How does a small helical protein hold on to a surface that mixes oily side chains with charges of both signs? That is the problem posed by this site on the CRISPR system Cms protein Csm2, from a Syntrophomonadaceae bacterium. Every structure and outcome here is a computational prediction, with nothing measured.

Target sequence: MGMNRPPIPGGPGGRPRNTSGGRSNLDNSAVRDALQNVRQLLDKDQDPYGELLIQTAEAMGRHLANNRMTTAQIRKLFSEVRKLNFKDDGPYKTNMMRAKLAYTAGRHREVGDLQQVLDKALIEVGTSEEKFNRFENFFEAIVAYHKKYGGKD

The starting binder, a 63-residue minibinder: DERLRKALLKRKEIFVGMLELSIDEAKEEGFSEEALEEKRKENRKALKKFEERIPEILEAAAQ

Each trial is compared with the parent sequence, the best design so far.

## Leu21Ala

The binder's Leu21 rests against the target's Lys147; what does Leu21Ala do? The predicted effect is strongly negative. No reliable binding arrangement emerges, perhaps because alanine is too short to cover the hydrocarbon stem of the lysine.

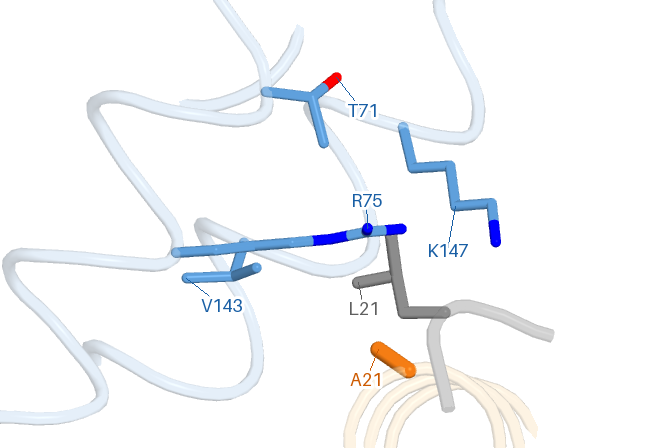
Leu21Ala beside the target's Arg75, Val143 and Lys147, with the old side chain gray, the new orange and target residues blue. Here and below, any dashes link polar atoms that lie close in one sampled model; the description keeps to bonds found in a majority of the models.

## Gly17Phe

What comes of Gly17Phe, where the binder has no lasting contact? A large positive effect is predicted, and this becomes the parent sequence. The ring lies against the target's Ala144, Lys147 and Lys148, probably covering surface that glycine leaves bare.

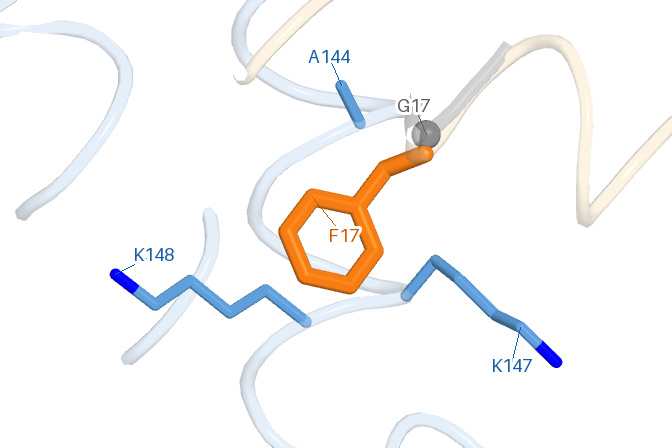
Gly17Phe with the target's Ala144, Lys147 and Lys148.

## Glu13Ala

The binder's Glu13 hydrogen-bonds to the target's Tyr145 and forms a salt bridge with Lys148; how does Glu13Ala fare? The predicted effect is sharply negative. The binder cannot be placed with confidence, suggesting that these polar links help anchor it.

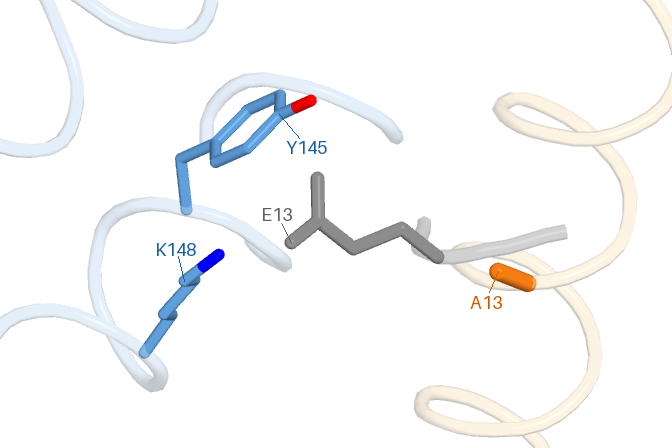
Glu13Ala with the target's Tyr145 and Lys148.

## Leu21Glu

What if Leu21Glu puts an acid where leucine touches the target's Lys147? The predicted effect is negative and large, with no dependable placement. Opposite charge apparently cannot replace nonpolar contact here.

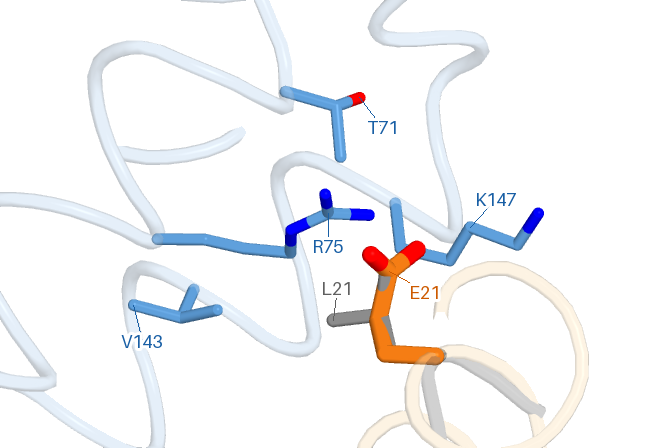
Leu21Glu laid onto the earlier design's pose, near the target's Arg75, Val143 and Lys147.

## Ala7Glu

The binder's Ala7 only grazes the target's Tyr49, Glu51 and Ile54; what follows from Ala7Glu? The predicted effect is heavily negative. The binder sits differently, with Glu7 hydrogen-bonded to the target's Tyr92. Crowding, or repulsion from Glu51, may disfavor the original position.

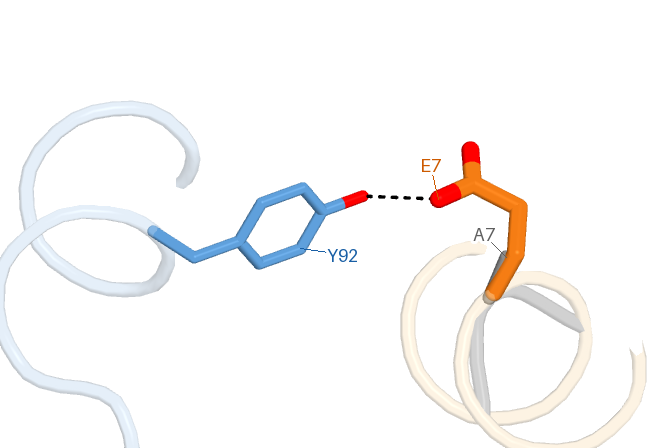
Ala7Glu and the target's Tyr92, with the old binder laid onto the new pose.

## Phe17Leu + Pro55Ala

The binder's Phe17 touches the target's Ala144, Lys147 and Lys148, while Pro55, in its second helix, has no regular contact. What does Phe17Leu + Pro55Ala bring? The predicted effect is positive, and both substitutions carry forward. Leu17 keeps Ala144 and Lys148, and Ala55 stays off the interface. Leucine may fit better, or removing proline may steady the helix; neither can be credited alone.

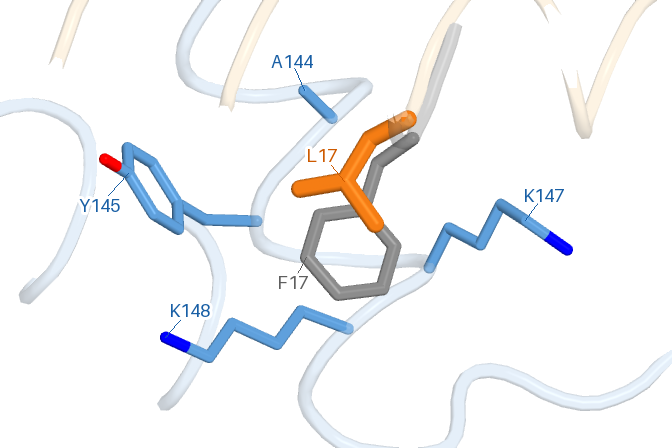
Phe17Leu with the target's Ala144, Tyr145, Lys147 and Lys148.

## Leu21Ile

With the binder's Leu21 now touching the target's Arg75 and Lys147, what does Leu21Ile change? The predicted effect is positive, giving a new parent sequence. Ile21 keeps Lys147 and trades Arg75 for Val143. Branching nearer the backbone plausibly suits that nonpolar neighbor.

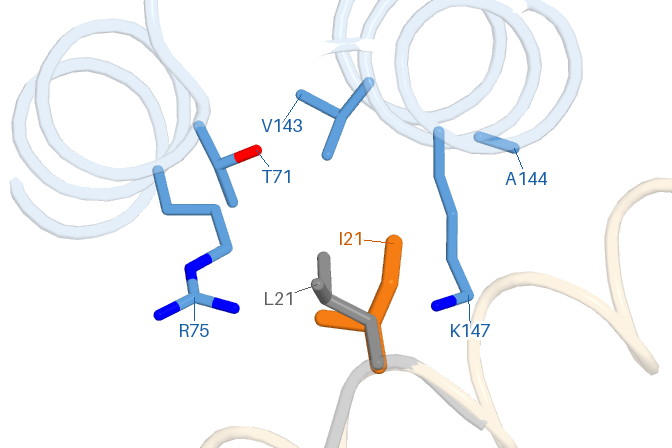
Leu21Ile among the target's Arg75, Val143, Ala144 and Lys147.

## Arg3Glu

The binder's Arg3 lies on the target's Tyr49 and pairs with Glu51; what happens with Arg3Glu? Here the predicted effect is negative. The Tyr49 contact survives, but a salt bridge gives way to neighboring negative charges, the likely cost.

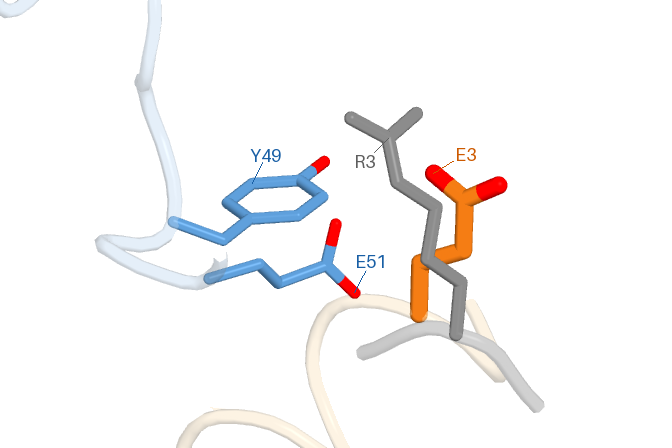
Arg3Glu with the target's Tyr49 and Glu51.

## Met18Phe

How does Met18Phe fare where the binder's methionine meets the target's Glu140, Val143 and Ala144? Its predicted effect is negative. Phe18 keeps those partners and adds Phe78, but the binder's Ile21 loses Val143. The rigid ring may disturb its neighbor's fit.

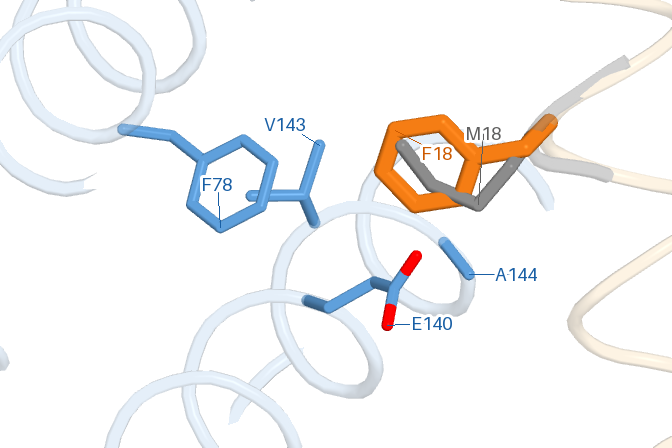
Met18Phe with the target's Phe78, Glu140, Val143 and Ala144.

## Ile14Val

The binder's Ile14 sits among the target's Ile54, Ala141, Ala144 and Tyr145; what about Ile14Val? The predicted effect is roughly neutral, and isoleucine stays. Val14 loses only Ile54, while the binder's Glu13 nears the target's like-charged Glu58. The remaining nonpolar contacts seem sufficient.

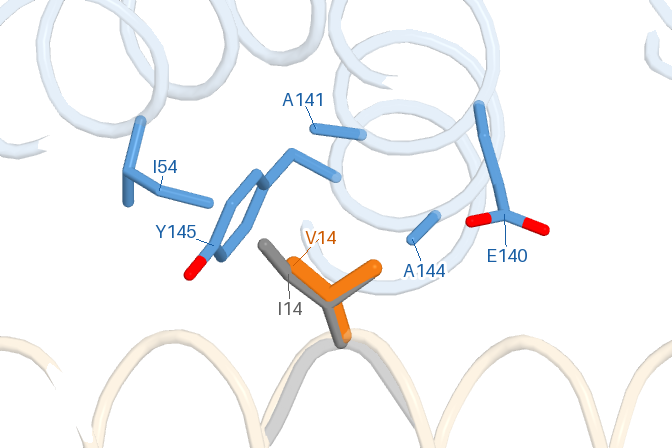
Ile14Val with the target's Ile54, Ala141, Ala144 and Tyr145.

## Ile21Tyr

What does Ile21Tyr do to a binder position touching the target's Val143 and Lys147? A negative effect is predicted. Tyr21 keeps Val143 and reaches Arg75, but leaves Lys147. Taken with the earlier substitutions, this suggests a space suited to a medium-sized aliphatic group.

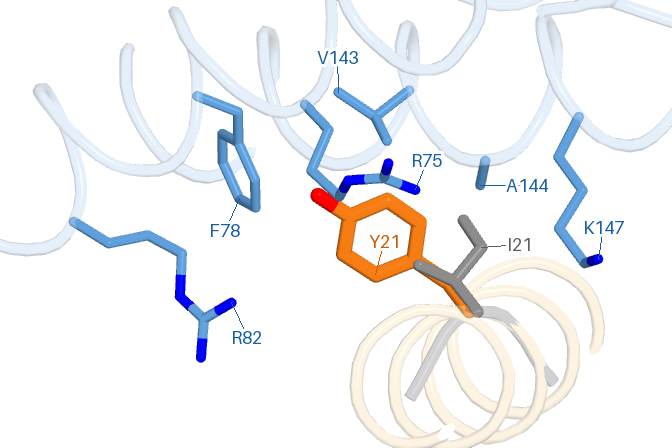
Ile21Tyr with the target's Arg75, Phe78, Val143 and Lys147.

## Glu20Asp

The binder's Glu20 just brushes the target's Lys147; what results from Glu20Asp? The predicted effect is negligible, and the parent sequence stands. Asp20 settles against Lys147, but with charge conserved, the closer contact seems to add little.

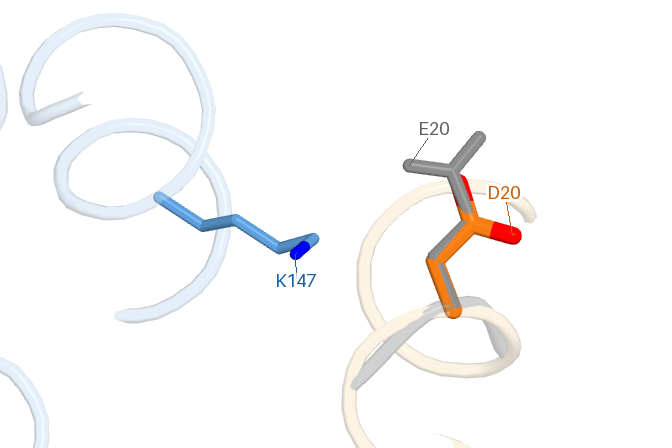
Glu20Asp beside the target's Lys147.

## Ile14Met

And Ile14Met, where isoleucine contacts the target's Ile54, Ala141, Ala144 and Tyr145? The predicted effect is negative. Met14 touches only Glu140 and Ala141. Elsewhere, the binder's Lys10 gains a backbone hydrogen bond with Tyr145, and Glu13 again nears Glu58. Valine also gives up Ile54, so losing Ala144 and Tyr145 is the likelier cause.

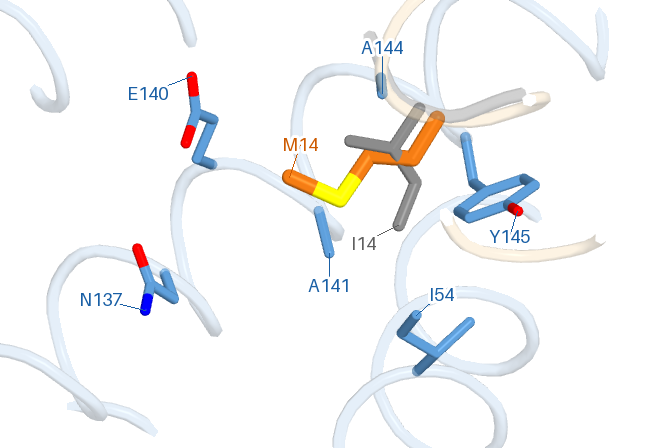
Ile14Met with the target's Ile54, Glu140, Ala141, Ala144 and Tyr145.

## Lys10Ile

The binder's Lys10 rests on the target's Ile54 and pairs with Glu58, close to the like-charged Lys148; what does Lys10Ile do? The predicted effect is strongly negative. Ile10 keeps Ile54, but the salt bridge disappears. The binder's Glu13 and Leu17 stop packing against Tyr145, while Met18 gains Phe78 and Ile21 gains Arg75. The charge pair probably helps position the whole helix.

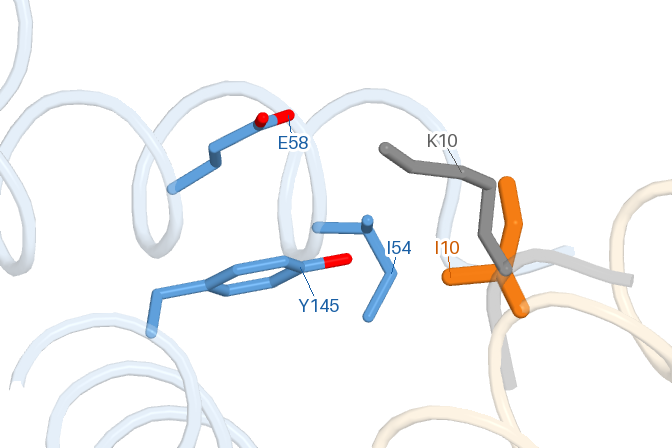
Lys10Ile with the target's Ile54, Glu58 and Tyr145.

## Glu29Asp

What of Glu29Asp, at a binder position without a consistent partner? The predicted effect is essentially neutral, and it is not kept. Asp29 also stays clear of the target, which probably explains the indifference.

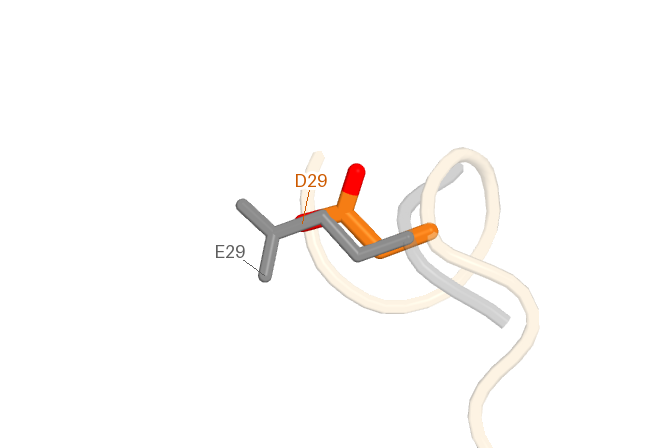
Glu29Asp, with no target residue near enough to draw.

## Leu17Gln

The binder's Leu17 now lies against the target's Ala144, Tyr145 and Lys148; how does Leu17Gln compare? The prediction is a large negative effect. Gln17 retains Ala144 and Lys148, but both it and Glu13 lose their packing against Tyr145. A polar amide seems poorly suited to a patch that accepts leucine or phenylalanine.

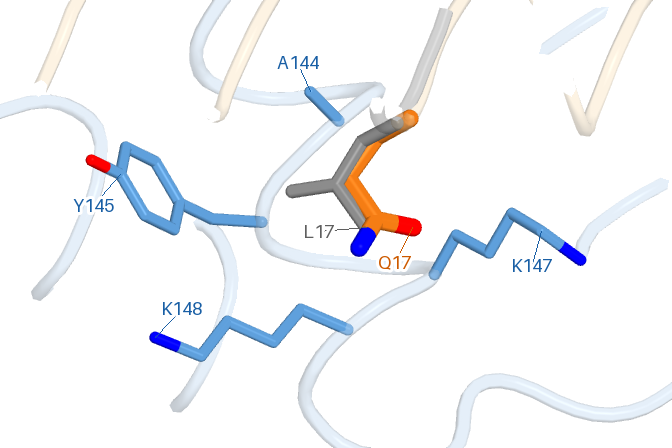
Leu17Gln with the target's Ala144, Tyr145, Lys147 and Lys148.

## What the target wants

The best design comes from the Leu21Ile trial and differs from the start by Gly17Leu + Leu21Ile + Pro55Ala. It is predicted to be far better than the starting binder, with a confidently modelled interface.

Its sequence: DERLRKALLKRKEIFVLMLEISIDEAKEEGFSEEALEEKRKENRKALKKFEERIAEILEAAAQ

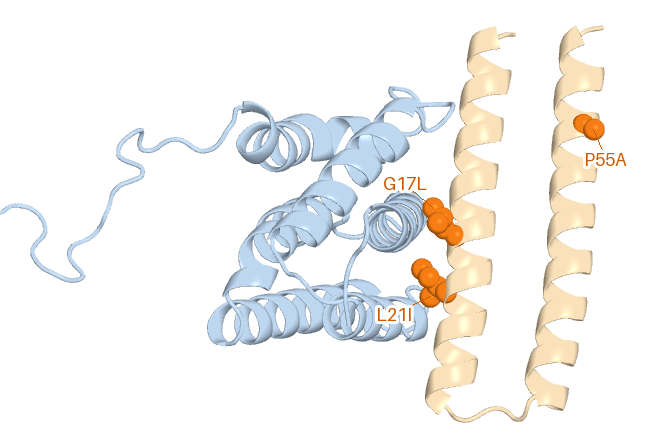
The final complex, with the target pale blue, the binder pale orange and side chains that differ from the start as orange spheres.

The predictions favor a nonpolar stripe along the binder's first helix. Position 14 suits isoleucine or valine against the target's Ala141, Ala144 and Tyr145. Position 17 needs a substantial hydrophobic side chain over Ala144 and Lys148. Position 18 prefers methionine to phenylalanine, and position 21 does best with isoleucine against Val143 and Lys147.

Around that stripe, they favor complementary charges: the binder's Arg3 with the target's Glu51, Lys10 with Glu58, and Glu13 with Lys148 and the hydrogen-bonding Tyr145. The binder's Asp24 also pairs with Lys147, and Glu25 and Glu28 with Arg75, although no trial tests them.

The predictions disfavor removing the charges at binder positions 10 and 13, or placing glutamate at 3, 7 or 21. They also argue against methionine at 14, glycine or glutamine at 17, and either alanine or a bulky tyrosine at 21.